Q: The target is S-ribosylhomocysteine lyase, with this sequence: MIPSFKVDHTKLKPGLYVSRVDKWGMETATTFDIRVCKPNKDMMSPAVAHTIEHLMADYLRNDSPLSNSVLYFGPMGCLTGFYLILKGTWTSKLIKEMIVEAFKACSLSKTIPGASEVECGNYKLNDLKGAKELCDMFSVYLSTAGPDKLNYPD

The starting design is a 94-residue minibinder: RLTRRERREMRREARETFREFFRLLRDNPDDLRNPDEQEEVARELRRQIGRVIREIGRDRPSDELDREFEQLLKVLRFQAGRARRFLAEQRRRR

Here is the predicted structure of the unmutated complex.
Amino acid sequence: MIPSFKVDHTKLKPGLYVSRVDKWGMETATTFDIRVCKPNKDMMSPAVAHTIEHLMADYLRNDSPLSNSVLYFGPMGCLTGFYLILKGTWTSKLIKEMIVEAFKACSLSKTIPGASEVECGNYKLNDLKGAKELCDMFSVYLSTAGPDKLNYPD
Amino acid sequence: RLTRRERREMRREARETFREFFRLLRDNPDDLRNPDEQEEVARELRRQIGRVIREIGRDRPSDELDREFEQLLKVLRFQAGRARRFLAEQRRRR
């Protein structure tokens, strides 16, 4: 069973969760579930999700203290959150403030990186205002997150 | 990939940064947001950096261990710096 299918989404709150840790040889990867909407209740528009993907991927790879570890950042198909994959072993508590800062920085962005027709598969699918609003809201929300927003529910 | 000098410098920086970070946490219990959480983060970073330093010290340096050390040191700088900047901001508001 896929780890994300084992989580009871009716109990899941927006938050920052370790979805899985994978090991092969001497390497480790940690996959984070960055849940920005209440599952089955709210969702991002495709334009907002796509815009946040560009903002966050750029920030995490180029400006974040996590940059050397970032393997992947992208939206979930259900549009309620994102996956972040980091090289190494990480916990939500350890990266929380860096994720808060990432969303905070994205909420202050003036442009969308990689948004030209050459750079992007759907360059018209963007909503910077909506993306910035959601990034700001989630930054504030996560900044005060306790254990129930950093650990999957039982 | 890192020289012996660079590794020594990074170990010194880590020690000094942890000393500052724990001092900030101890000396300002009422002025920091979530001081217990920040202390838990600091202790976890110390455990992870300590592990990497021990692995390097067993004469098994690798590009992977050096990159992991560099990455963990960047995270430590971020966390300690965040605490320092927050306290400076609180002081300006007084």

How does it sit on the target?

A: It uses its second and third helices. On helix 3, binder Gln71 hydrogen bonds to the backbone of target Pro65, Asn68 and Ser69, while binder Phe78 rests against target Pro65, Glu97, Met98 and Glu101. On helix 2, binder Leu45 meets target Leu94. Binder Glu37, Glu40 and Arg82 form salt bridges with target Lys96, Lys93 and Glu97, respectively. All structures and binding changes here are computational predictions, not experimental observations.

Q: Taking that as the working design, what do Gln38Leu, Gln71Glu and Phe78Tyr do?

A: Together they are predicted to be deleterious. Binder Glu71 hydrogen bonds to target Asn68 but loses glutamine's backbone bonds, plausibly because a carboxylate cannot donate to backbone carbonyls. Binder Tyr78 gains a hydrogen bond to target Glu101, and position 38 has no lasting contact either way.

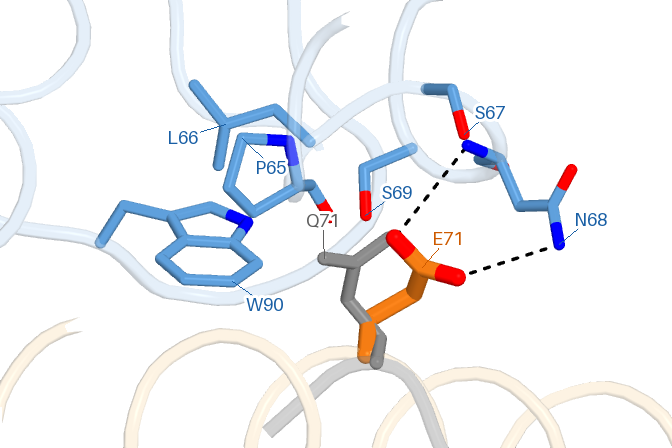
Gln71Glu is shown beside target Pro65, Asn68, Ser69 and Trp90, with the old side chain gray, the new one orange and target residues blue. The close-ups each come from a single predicted structure, whose polar contacts are dashed; the description keeps to bonds found in a majority of the models.

Q: What about Arg33Ala, Glu37Leu, Lys74Ala and Phe78Trp?

A: Predicted binding is greatly reduced, and the mutant cannot be placed reliably. It removes the side chains that bond to target Ser143, Lys96 and Ser67, which may be too much polar anchoring to lose at once.

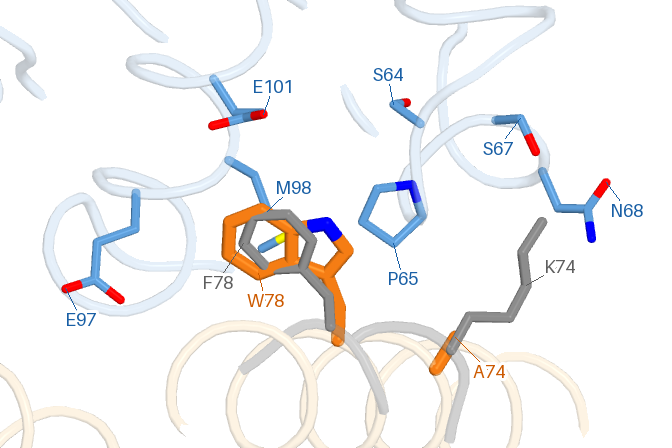
Phe78Trp and Lys74Ala are shown with target Pro65, Ser67, Met98 and Glu101.

Q: How do Asn34Trp, Glu37Trp and Glu44Phe fare?

A: They are expected to hurt badly, and no dependable binding arrangement emerges. Binder Asn34 and Glu44 only graze the target, whereas Glu37 pairs with target Lys96. Losing that pair while adding bulky rings could explain the result.

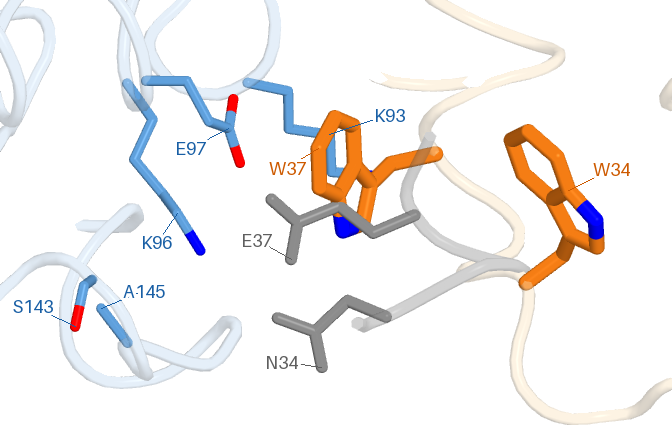
Glu37Trp and Asn34Trp appear near target Lys93, Lys96 and Ser143.

Q: And Val41Tyr, Gln71His and Lys74Ser?

A: This mutant is predicted to be strongly deleterious, with its position on the target uncertain. It alters both the packing against target Lys93 and the hydrogen bonding around target Pro65 to Ser69, so the cause cannot be singled out.

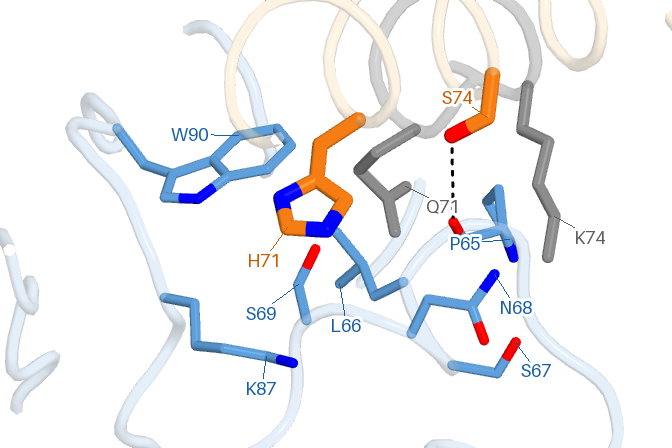
Gln71His and Lys74Ser are drawn with target Pro65, Ser67, Ser69 and Trp90.

Q: What happens with Asn34Asp, Gln71Glu, Phe78Tyr and Gln79Phe?

A: These are expected to reduce affinity sharply, and the modelled complex is unreliable. Binder Gln71 again loses its amide, and phenylalanine cannot reproduce the hydrogen bond from binder Gln79 to the backbone of target Leu94. Any of the four changes could contribute.

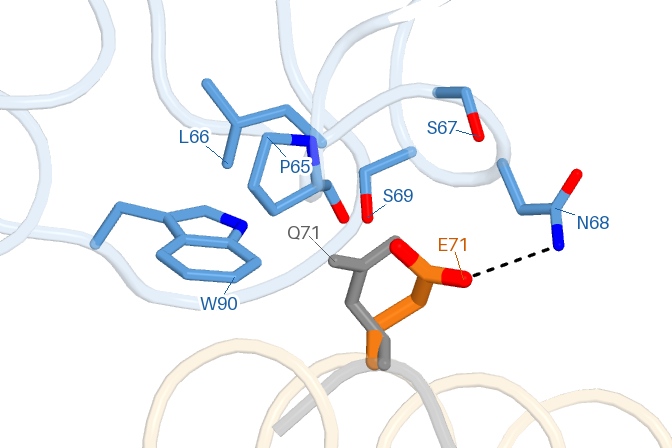
Gln71Glu is shown with target Pro65 through Ser69 and Trp90.

Q: What does Gln48Met do alone?

A: It is predicted to be beneficial and joins the working design. Binder Gln48 only brushes target Thr89 and Leu94, while methionine packs against Leu94. A flexible, nonpolar side chain probably covers that leucine better than an amide, which gives up favorable interactions with water when buried.

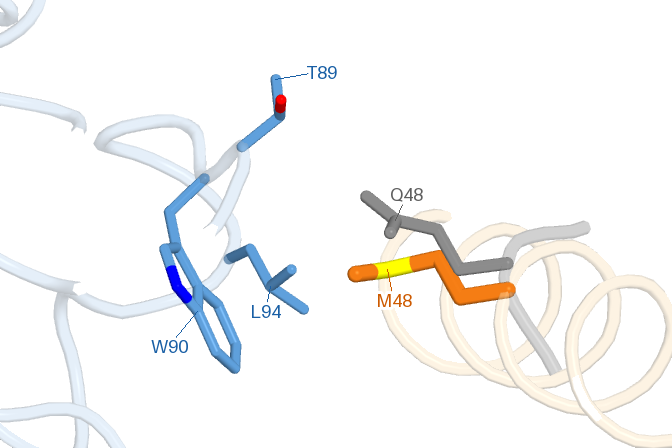
Gln48Met appears beside target Thr89, Trp90 and Leu94.

Q: How about Asn34Met, Asp36Glu and Phe78Trp?

A: Predicted binding is improved, and all three are carried forward. Binder Met34 lightly touches target Lys96 and Ser143 to Ala145, where asparagine has no stable contact in the preceding design. Position 36 stays off the interface, and binder Trp78 keeps phenylalanine's neighbors. Binder Val75 gains packing against target Pro65, while binder Arg82 loses its packing against target Glu97. No single change can take the credit.

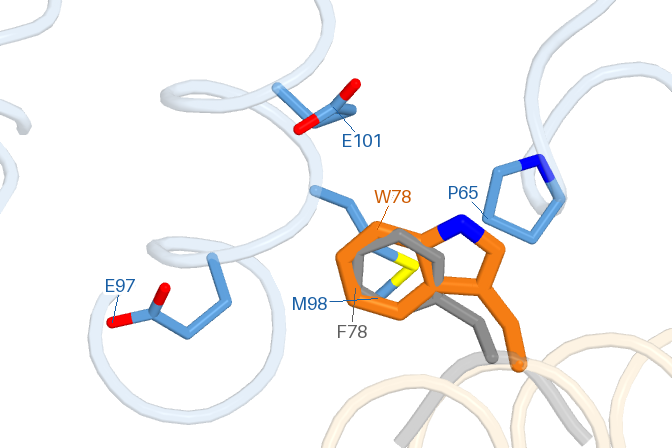
Phe78Trp is shown among target Pro65, Glu97, Met98 and Glu101.

Q: What comes of Arg12Glu, Gln38Lys, Lys74Arg and Trp78Phe?

A: Predicted binding is essentially unchanged, so the working design stays. Binder Lys38 gains a salt bridge to target Glu97, and binder Arg74 adds hydrogen bonds to target Asn68 and the Ser64 backbone. Binder Phe78 meets the same partners as tryptophan, and position 12 meets none. The added polar bonds may merely repay the cost of displacing water.

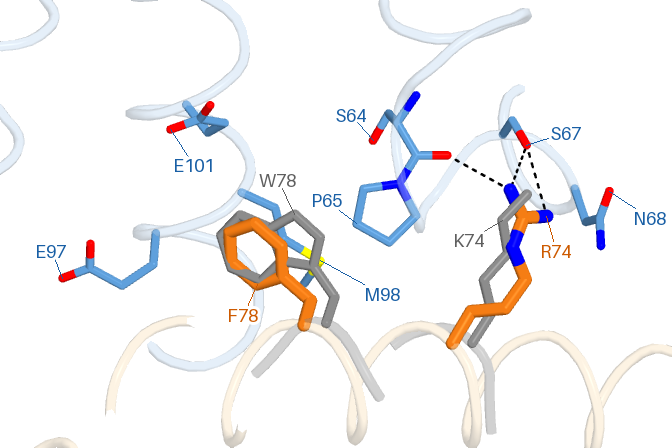
Trp78Phe and Lys74Arg are drawn with target Ser64, Pro65, Asn68 and Met98.

Q: And Gln71Tyr by itself?

A: It is expected to hurt severely. Binder Tyr71 keeps a backbone hydrogen bond to target Asn68 and reaches target Lys87, but loses the bonds to target Pro65 and Ser69 and the packing against Leu66 and Trp90. This isolated change suggests that the site suits glutamine's slim amide, which can donate and accept several hydrogen bonds at once.

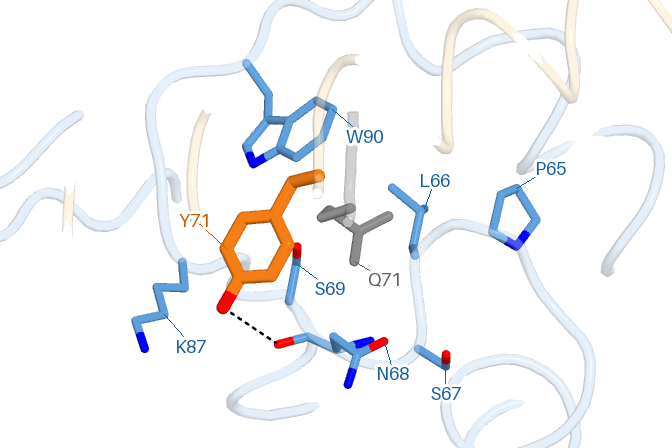
Gln71Tyr appears with target Pro65, Asn68, Ser69, Lys87 and Trp90.

Q: What about Leu2Arg, Met34Asn, Lys74Arg and Trp78Phe?

A: The combination is predicted to be strongly deleterious. Binder Asn34 retains only a glancing contact with target Ser143, binder Arg74 adds a backbone bond to target Ser64, and position 78 keeps its partners. Binder Glu40 also stops packing against target Lys93. The changes at 74 and 78 occur in the neutral mutant too, which hints that Met34 matters. However, this mutant also lacks Lys38 and alters position 2, off the interface, so the cause remains open.

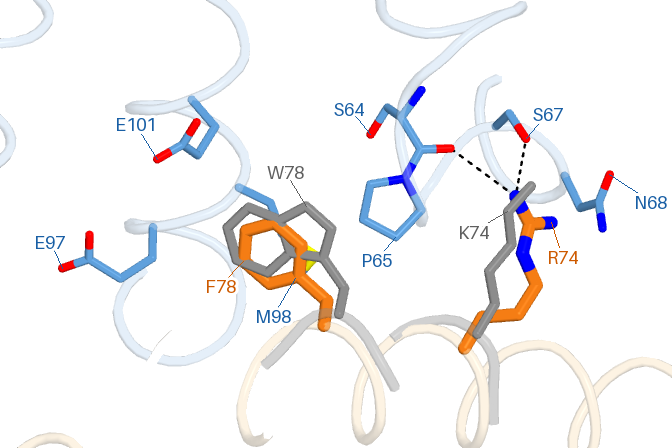
Trp78Phe and Lys74Arg are shown near target Ser64, Pro65, Ser67 and Glu97.

Q: How do Arg46Glu, Asp59Gly, Trp78Phe and Gln79Val fare?

A: They are expected to enhance affinity, and this mutant becomes the working design. Binder positions 46 and 59 make no lasting contact, Val79 gives up glutamine's faint ones, and Phe78 keeps the same neighbors. Binder Met34 and Arg82 now pack against target Thr144 and Glu97, respectively, although binder Lys74 loses its bond to target Ser67 and binder Val75 leaves target Pro65. These contacts do not clearly explain the gain.

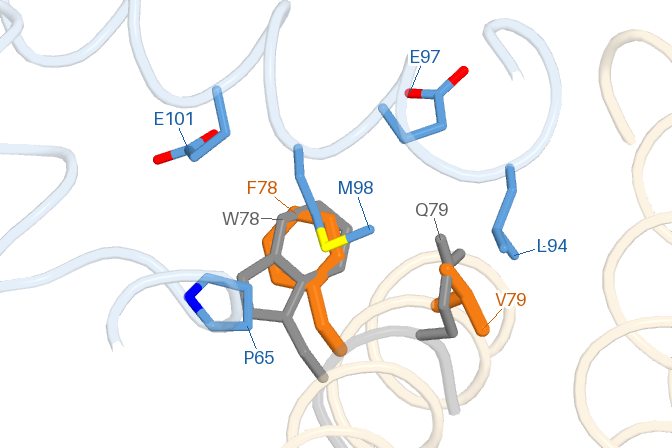
Trp78Phe and Gln79Val are drawn with target Pro65, Leu94, Glu97 and Met98.

Q: What do Glu64Tyr, Lys74Tyr, Phe78His and Arg82His do?

A: Predicted binding is much reduced. Binder His82 loses arginine's salt bridges to target Glu97 and Glu101, probably because histidine is shorter and mostly uncharged. Binder His78 hydrogen bonds to target Glu101 but no longer packs against Glu97. Binder Tyr64 newly meets target Met26, and binder Tyr74 stays against target Pro65, apparently without compensating.

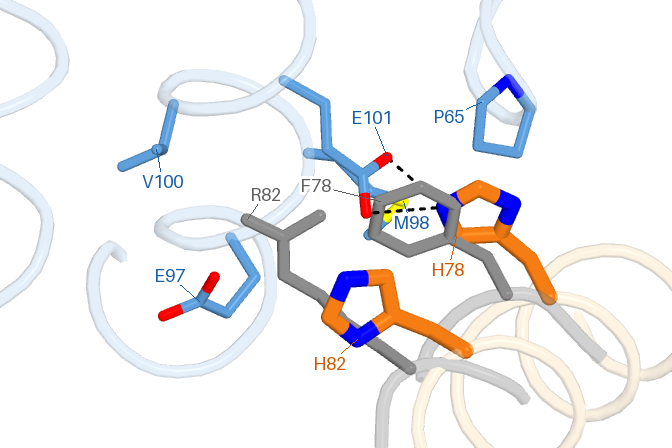
Phe78His and Arg82His appear beside target Pro65, Glu97, Met98 and Glu101.

Q: And Val41Ser, Gln71Arg and Lys74His?

A: These are expected to hurt greatly. Binder Ser41 trades packing against target Lys93 and Leu94 for a backbone bond to Lys93. Binder Arg71 lies against target Lys87 and Trp90 with none of glutamine's hydrogen bonds, while binder His74 still meets target Pro65. Both helices seem to lose useful contacts.

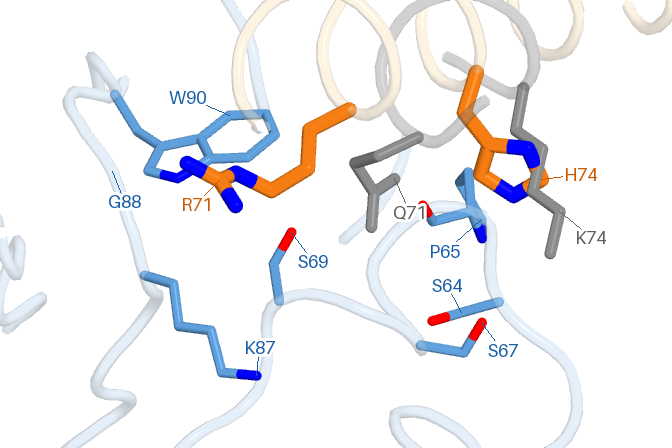
Gln71Arg and Lys74His are shown with target Pro65, Ser69, Lys87 and Trp90.

Q: What happens with Glu37Lys, Glu44Asn, Met48Ile and Lys74His?

A: The mutant is predicted to be highly deleterious and has no trustworthy placement. Binder Lys37 puts a positive charge where glutamate pairs with target Lys96, so repulsion is plausible. Branched isoleucine may also reach target Leu94 less well than methionine.

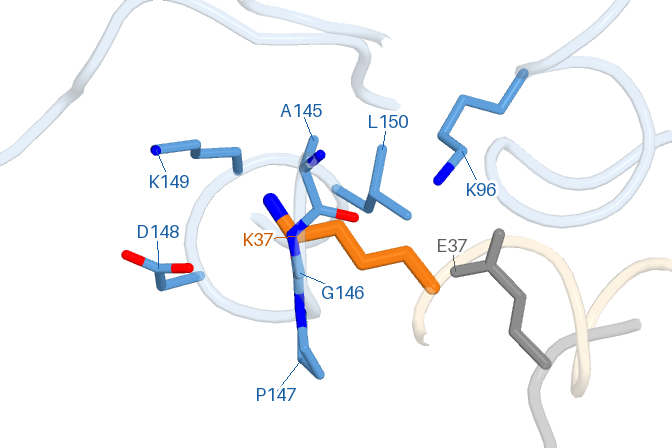
Glu37Lys, with the mutant laid onto the working design's pose, is shown near target Lys96, Ala145 and Leu150.

Q: How about Arg67Glu, Phe78Gln and Arg82Lys?

A: They are expected to reduce affinity steeply, again leaving the complex uncertain. Binder Arg67 has no stable contact to lose. Likelier causes are removing the ring that covers target Pro65 and Met98, and replacing the arginine that bridges target Glu97 and Glu101.

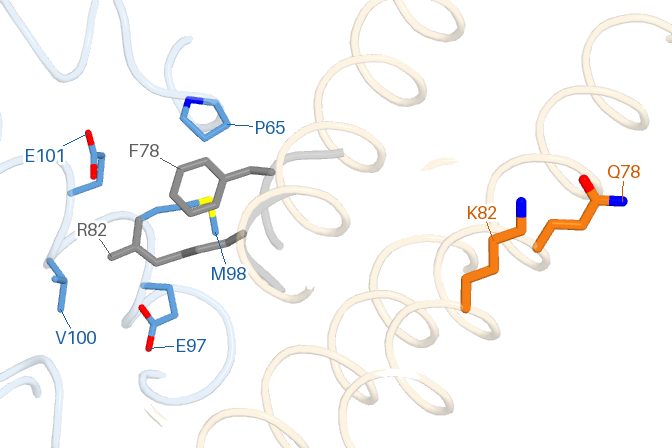
Phe78Gln and Arg82Lys, laid onto the working design's pose, appear with target Pro65, Glu97, Met98 and Glu101.

Q: What about Val41Ile, Leu72Arg and Arg82Lys?

A: Predicted binding is greatly reduced. Binder Lys82 keeps the salt bridge to target Glu97 but loses Glu101, perhaps because it lacks arginine's broad charged group. Binder Ile41 keeps valine's partners, and binder Arg72 stays against target Trp90 while adding a backbone bond to target Thr89. Elsewhere, binder Gln71 loses its bonds to target Ser69, and binder Met34 its packing against target Thr144, so several losses may add up.

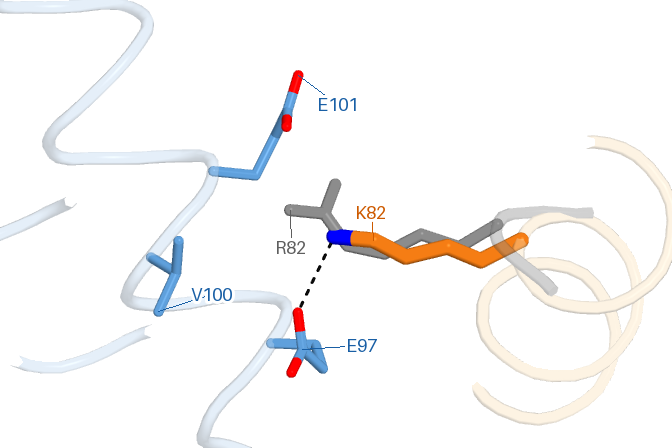
Arg82Lys is drawn with target Glu97, Val100 and Glu101.

Q: Which design is best overall?

A: It is the working design carrying Asn34Met, Asp36Glu, Arg46Glu, Gln48Met, Asp59Gly and Gln79Val, with position 78 back at phenylalanine. Its predicted binding is greatly improved over the start, and its interface is modelled with confidence.

Its sequence is: RLTRRERREMRREARETFREFFRLLRDNPDDLRMPEEQEEVARELERMIGRVIREIGRGRPSDELDREFEQLLKVLRFVAGRARRFLAEQRRRR

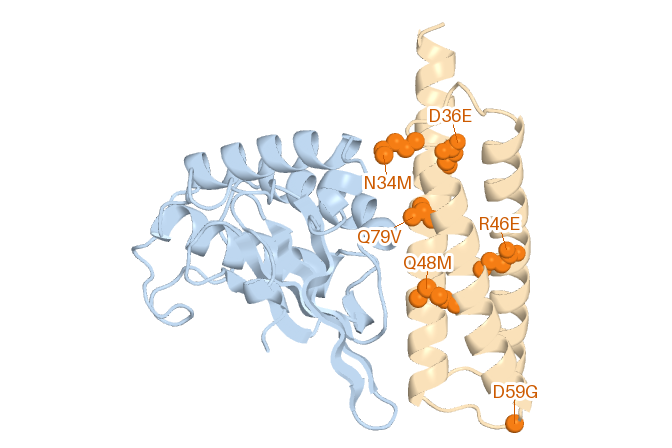
The whole final complex is shown with the target pale blue, the binder pale orange and the side chains that differ from the start as orange spheres.

Q: What does this target want from a binder?

A: The predictions favor glutamine at binder position 71, bonding to the backbone of target Pro65, Asn68 and Ser69, and methionine at binder position 48, joining Val41 and Leu45 over target Leu94. Single changes support both choices.

The remaining preferences are inferred from combined changes and contacts. They include nonpolar binder residues at 72 and 75 against target Trp90, phenylalanine or tryptophan at 78 over target Pro65 and Met98, and possibly methionine at 34 near target Thr144. For charge, the predictions favor binder glutamates at 37 and 40 facing target Lys96 and Lys93, and arginine at 82 spanning target Glu97 and Glu101.

They argue against replacing binder Gln71, Glu37 or Arg82, making position 78 polar, or giving up nonpolar packing just to add a hydrogen bond.